# Fitting a nanobody to a CoA-binding protein

How do you grip a surface where greasy side chains sit among charges of both signs? That is the problem posed by our target, a CoA-binding protein from the Bacteroidota/Chlorobiota group. A binder has to cover the nonpolar parts of this largely helical site without stranding a charge away from water or a partner.

Here is the target: MRTPKEILEQSRVIAVVGLSDQAWRDSYRIAAYMKLQGYTIYPVNPTIESALGIPSYPDVQSIPEQVDIVNVFRNPRYLMRVVDDAIAAGASSIWFQLGVVNPEAERRAEEAGIEVISDRCIAVDYRMYGLQDRNKKGNH

And here is our starting nanobody: DVQLVESGGGLVQPGGSLRLSCAASESISGILALAWYRQGPGEQRELVAVIYSSGSTNYADSVKGRFTISRDNAKNMVYLLMSNLRPEDTAVYYCNRFLDEPWGQGTQVTVSS

The two are predicted to dock like this:
Amino acid sequence: MRTPKEILEQSRVIAVVGLSDQAWRDSYRIAAYMKLQGYTIYPVNPTIESALGIPSYPDVQSIPEQVDIVNVFRNPRYLMRVVDDAIAAGASSIWFQLGVVNPEAERRAEEAGIEVISDRCIAVDYRMYGLQDRNKKGNH
Amino acid sequence: DVQLVESGGGLVQPGGSLRLSCAASESISGILALAWYRQGPGEQRELVAVIYSSGSTNYADSVKGRFTISRDNAKNMVYLLMSNLRPEDTAVYYCNRFLDEPWGQGTQVTVSS
């Protein structure tokens, strides 16, 4: 199993489930930050047309490329469905944000071979690992 | 709309301790993540410590075991207790909601050999 740092280092594509189109929302602010760091962001929210200038998808499996991280900002009661969608998409990992905790859903994802990070902020961890420095202090 | 004001910085010898304070203008109990950052001379602003509304914490590797972030929701305060300070901890320290702008004035910590 990869560490959270290795997952962030080796990933390119993030599906953000429950991404809001409202700029003041944590999901929007965090997804915007990750996009700025160079990740390809796919908003997944059937209730909106777009976020971050990117068209929104109704589910993870409708995304037209391999998803490395499913980043989840949904009420914990809906996480079994999110996990089933991630399995159907063949996603490599799921990253459940702060307060997004469902032990049964987490166990289901782990049993399917999906790497699980839970109750952590992806942007906080990215910065704590110093990964933003690889983009800013590298050779020109 | 909460304002956060840093204080408690100063000049300290290596190995010394300081406690930084961050006073909020209104209730912080609903703020999911509060953070201390620092910016040293010629460096980019670095996330140092985060405390979540749950009480859980996260620290940069460079300060792990030496710094402790805490929050007092009743007093609307966030603290950073810094111990075993090193010259490389010299920076302006900022308190803010995680990823928020704009920044306050910060509080200067200088660790002089």

Every structure and outcome here is computed from a predicted interface, and none is measured. Residues are numbered sequentially along each chain, without an antibody numbering scheme.

At the start, the binder's CDR3 sets F98 against target A123, V124 and R127, and L99 against target I30 and Y33, while its D100 pairs with target R29. CDR2 and the framework add further contacts. Each step edits the best design so far, which we call the reference.

## Step 1: L99Y

After L99Y, the binder is predicted to bind far more loosely. This CDR3 leucine rests against target I30 and Y33, whereas the tyrosine variant has no reliable placement. Perhaps the larger, polar-tipped ring does not fit. We keep leucine.

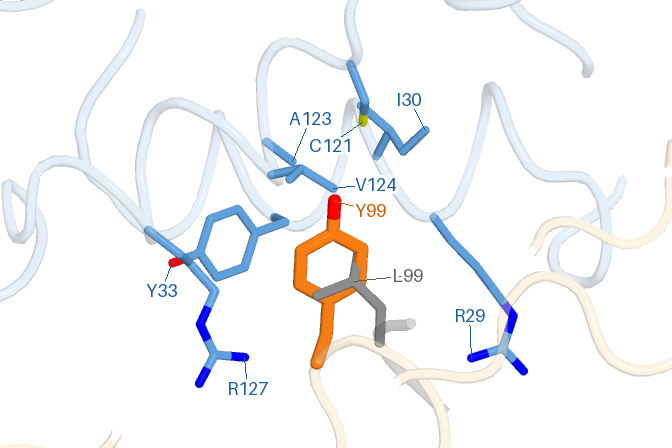
L99Y, with the old side chain in gray, the new one in orange, and target residues including I30 and Y33 in blue. The close-ups each come from a single predicted structure, whose polar contacts are dashed; some don't hold up in repeat predictions, and the text doesn't count them.

## Step 2: Y52L

The Y52L variant binds the target worse, according to the prediction. In CDR2, tyrosine lies against L98 on a target loop; with leucine, the binding geometry becomes uncertain. A broad ring may cover that residue better than a branched chain, and tyrosine stays.

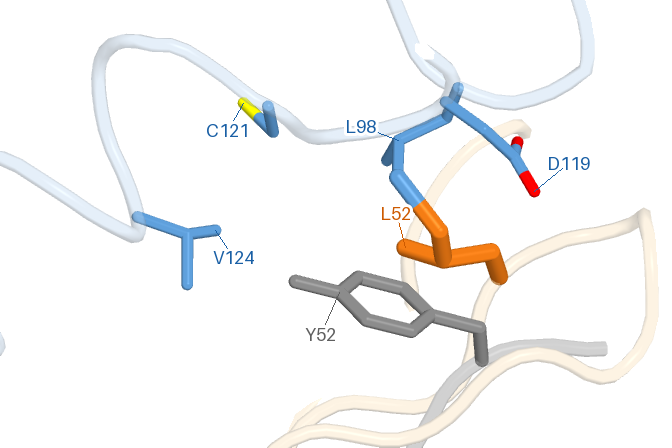
Y52L, shown with target L98, D119, C121 and V124.

## Step 3: R97L

Variant R97L is modelled as a badly compromised binder. This CDR3 arginine sits near target R29, so you might expect removing a positive charge to help. Yet no convincing complex emerges, which the starting contacts do not explain. Arginine remains.

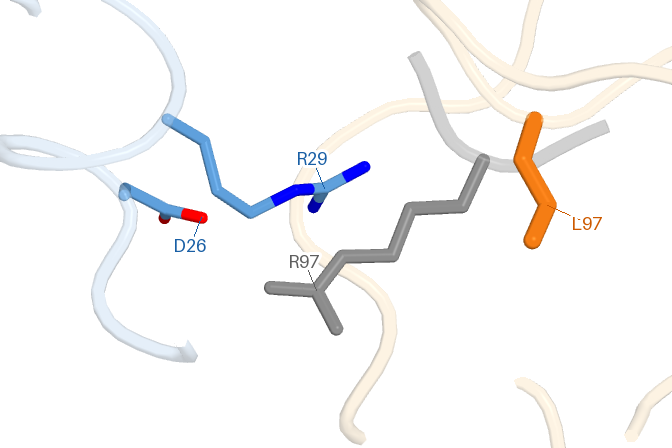
R97L beside target D26 and R29.

## Step 4: L99I

For mutant L99I, computed binding is greatly diminished. Isoleucine is as large and greasy as the leucine touching target I30 and Y33, but the variant cannot be placed with confidence. Branching closer to the backbone may spoil the fit, so the reference stands.

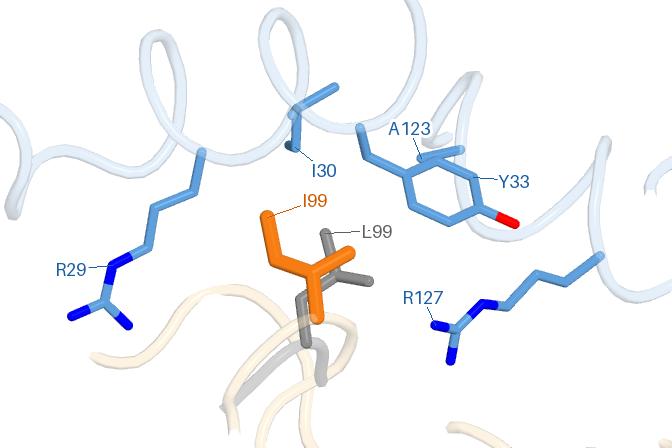
L99I with target R29, I30 and Y33.

## Step 5: A33M

In the A33M variant, the binder's predicted hold on the target is much stronger. Alanine at this CDR1 position makes no lasting contact, while methionine reaches target I30 and C121. Its long, flexible side chain plausibly fills a nonpolar gap. A33M joins the reference.

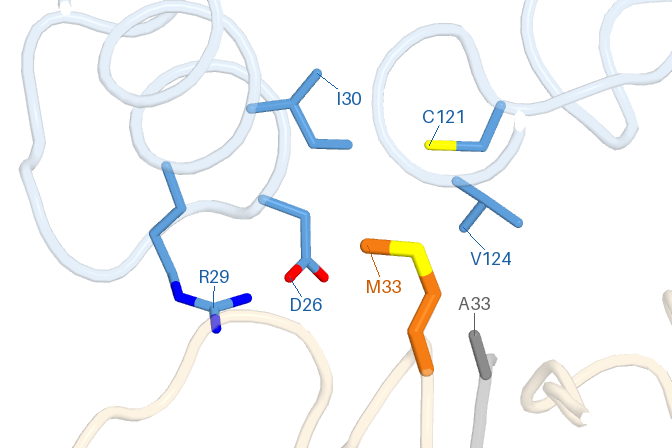
A33M among target residues including I30 and C121.

## Step 6: V50M

After V50M, the binder is expected to bind much more loosely. Valine and methionine both meet target V124 from this CDR2 position, so the contacts alone give no explanation. There may simply be too little room for extra length. We retain valine.

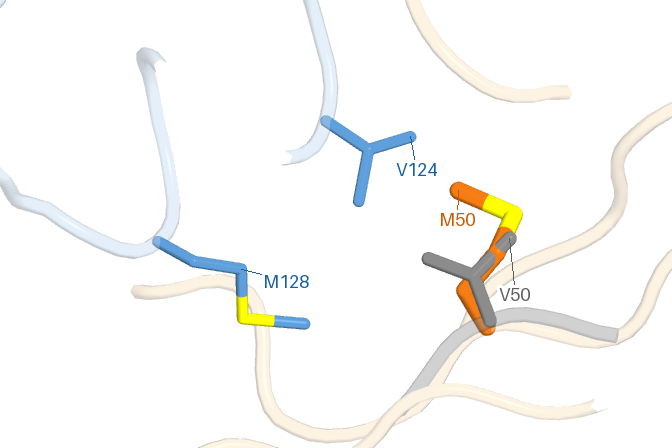
V50M beside target V124 and M128.

## Step 7: R97Y

The R97Y variant binds the target far worse in the model. In the current reference, binder R97 forms a salt bridge with target D26, hydrogen-bonds to the backbone of target W24 and leans on target R29. Tyrosine cannot supply that charge pairing, which may be why no dependable arrangement appears. We discard it.

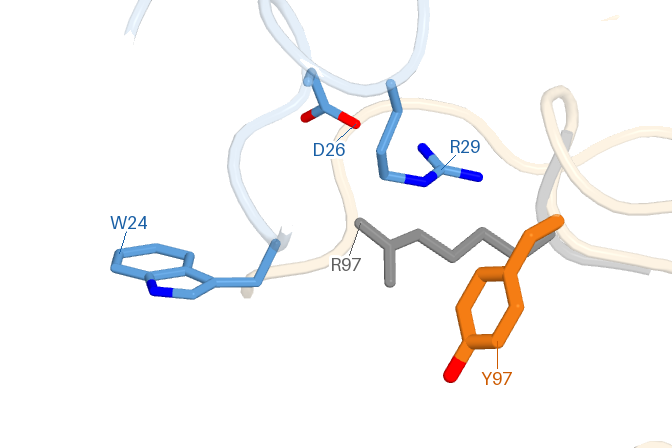
R97Y laid onto the earlier design's pose, with target W24, D26 and R29.

## Step 8: F98E

Variant F98E is computed to be a severely compromised binder. The CDR3 phenylalanine covers target A123, V124 and R127, and its backbone hydrogen-bonds to target R29. Glutamate leaves the complex unresolved, possibly because it puts a charge where a ring buried nonpolar surface. Phenylalanine stays.

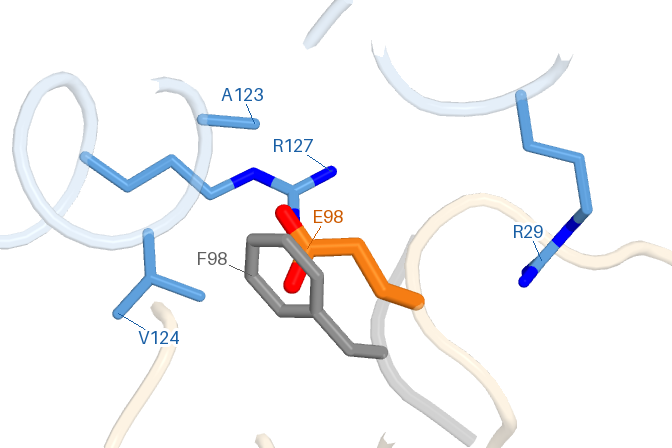
F98E with target R29, A123, V124 and R127.

## Step 9: L99F

For mutant L99F, predicted binding is diminished. Leucine now touches target R29, I30 and Y33, and phenylalanine lets go of Y33. Binder M33 also loses target I30, and binder F98 loses its backbone hydrogen bond to target R29. The ring seems to unsettle its neighbours, and we drop it.

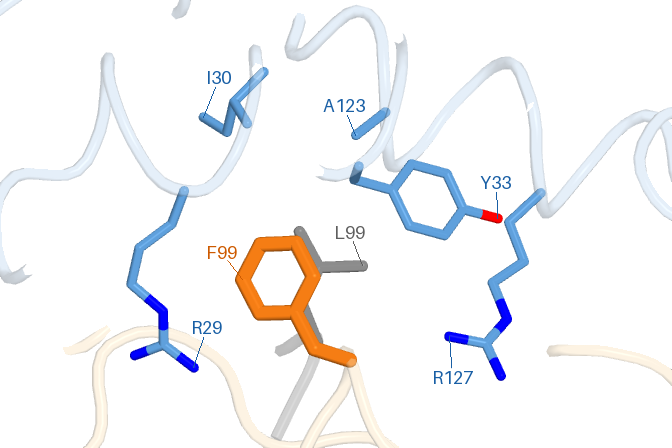
L99F alongside target R29, I30 and Y33.

## Step 10: S54I

In the S54I variant, the modelled hold on the target is essentially unchanged. This CDR2 serine has no consistent partner, and isoleucine gains a contact with target L98. An added contact, then, need not bring a net benefit. The reference keeps serine.

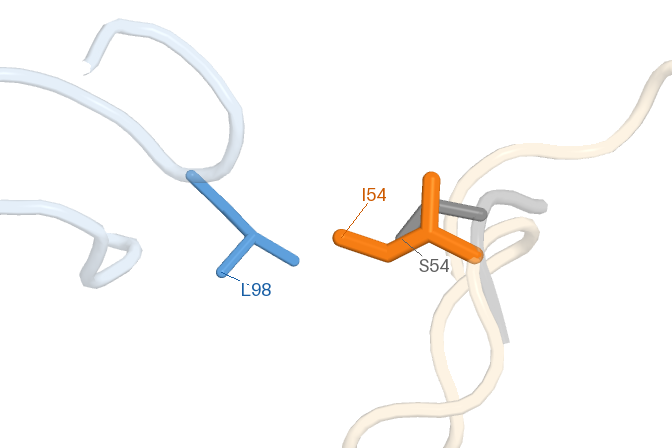
S54I next to target L98.

## Step 11: F98M

After F98M, the binder is predicted to bind far more loosely. Methionine is nonpolar, yet like glutamate it yields no trustworthy complex. This suggests that target A123, V124 and R127 call for the flat shape of phenylalanine, which we keep.

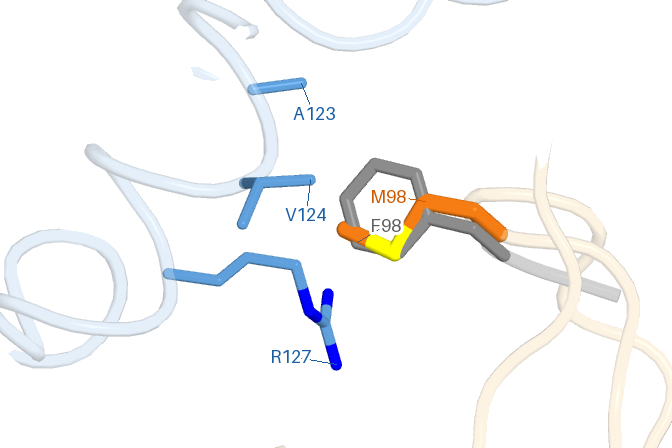
F98M with target A123, V124 and R127.

## Step 12: R97A

The R97A variant is expected to bind the target much worse. Alanine makes no stable contact, giving up arginine's interactions with target W24, D26 and R29. Those apparently outweigh any repulsion between the two arginines, so the reference is unchanged.

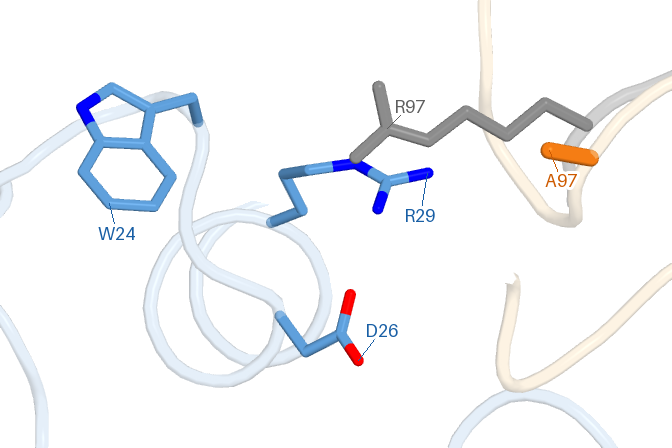
R97A with target W24, D26 and R29.

## Step 13: L99Y

Variant L99Y, now made on the design carrying A33M, is again modelled as a badly compromised binder. Leucine's packing against target R29, I30 and Y33 gives way to an uncertain placement. The CDR1 methionine does not rescue tyrosine, and we leave it behind.

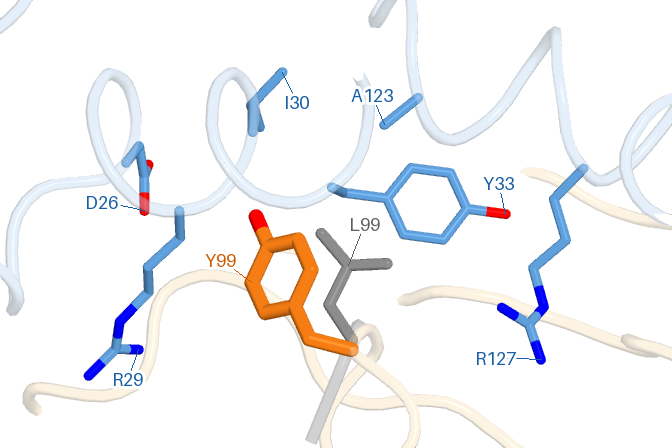
L99Y among target residues including R29, I30 and Y33.

## Step 14: T57A

For mutant T57A, computed binding is enhanced. Neither side chain at this CDR2 position steadily touches the target. Elsewhere, binder L32 gains contact with target L98, while binder N58 loses contact with target V124. A small loop adjustment is possible, though the contacts do not establish the cause. We carry T57A forward with A33M.

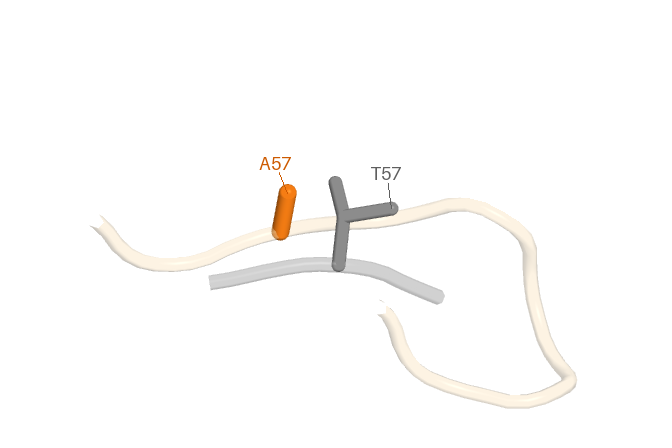
T57A, with no target residue close enough to be drawn.

## Step 15: L99G

In the L99G variant, the predicted hold on the target is far weaker. Glycine removes the side chain that meets target R29, I30 and Y33, and no clear binding mode remains. Lost packing and a floppier loop could both contribute. Leucine stays.

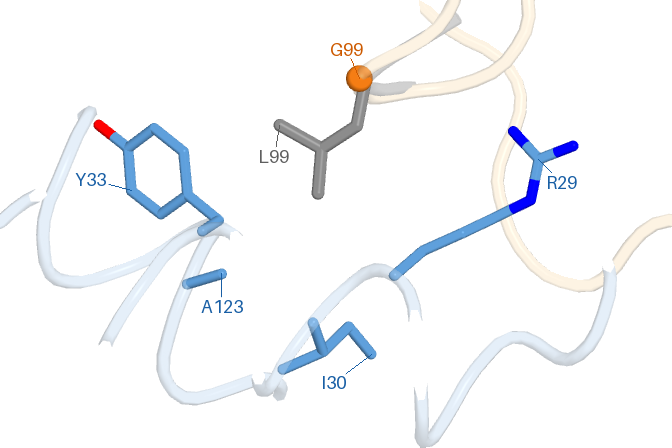
L99G with target R29, I30, Y33 and A123.

## Step 16: Y52I

After Y52I, the binder is expected to bind more loosely. Isoleucine still touches target L98, but binder L32 no longer does, and binder N58 loses its hydrogen bond to target D125. Again a branched chain seems a poor substitute for the ring, so we keep tyrosine.

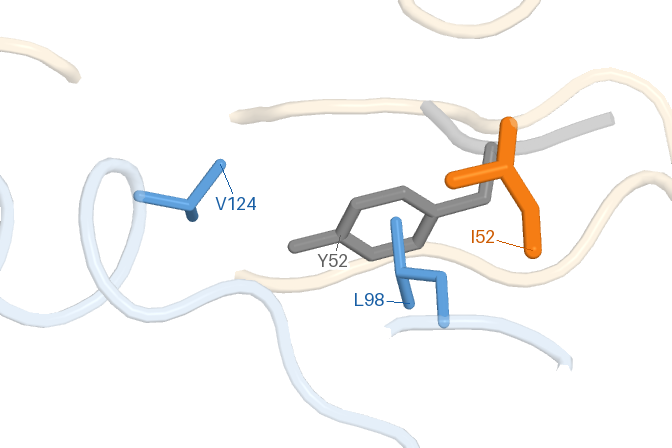
Y52I beside target L98 and V124.

## Step 17: R97S

The R97S variant binds the target far worse, the model predicts. Arginine bridges to target D26 and rests on target R29, whereas the serine variant finds no reliable position. Polarity without reach or charge appears insufficient. Arginine remains.

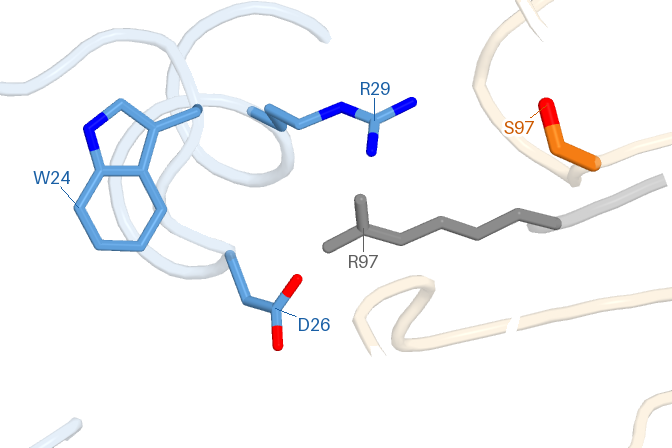
R97S with target W24, D26 and R29.

## Step 18: N58D

Variant N58D is computed to be an improved binder. In CDR2, asparagine hydrogen-bonds to target D125; the similarly sized aspartate instead forms a salt bridge with target R120. That pairing seems to outweigh the cost of a negative charge near target D125. N58D enters the reference.

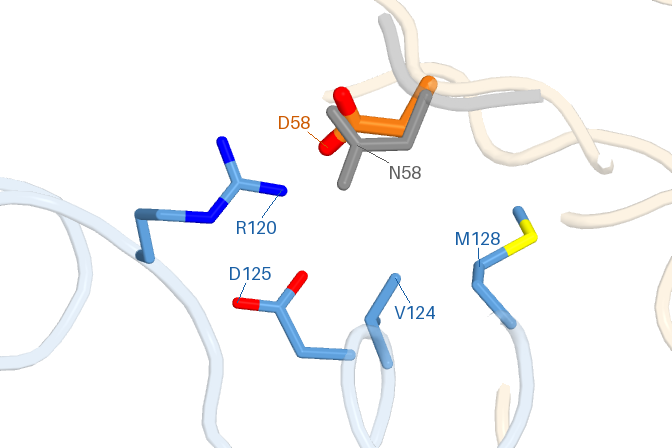
N58D with target R120, V124, D125 and M128.

## The design with A33M, T57A and N58D

Our best design carries these three edits. Its interface is modelled with confidence, and it is predicted to bind far better than the start.

Here is its sequence: DVQLVESGGGLVQPGGSLRLSCAASESISGILMLAWYRQGPGEQRELVAVIYSSGSADYADSVKGRFTISRDNAKNMVYLLMSNLRPEDTAVYYCNRFLDEPWGQGTQVTVSS

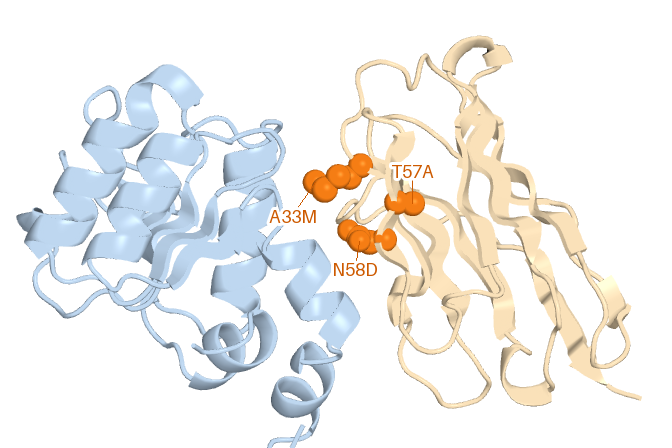
The whole final complex, with the target in pale blue, the binder in pale orange, and the side chains from A33M, T57A and N58D as orange spheres.

So what does this target want? In the binder's CDR3, the predictions favor arginine at 97 to reach target D26, phenylalanine at 98 to cover target A123, V124 and R127, and leucine at 99 against target I30 and Y33. Binder D100 and framework residues Y37, Q44, R45 and L47 also make contacts, but no edit tests them.

Around that core, the predictions favor a long nonpolar side chain at binder position 33, reaching target I30 and C121, a compact valine at 50 and an aromatic ring at 52. They also prefer an acid at binder position 58, facing target R120, and alanine at 57, whose benefit appears indirect.

On these predictions, avoid stripping the binder's charge at 97 merely because a like charge is near, and avoid replacing its rings at 52 and 98 with open chains. Avoid lengthening its valine at 50, too, or reshaping its leucine at 99, where even an isomer fares far worse.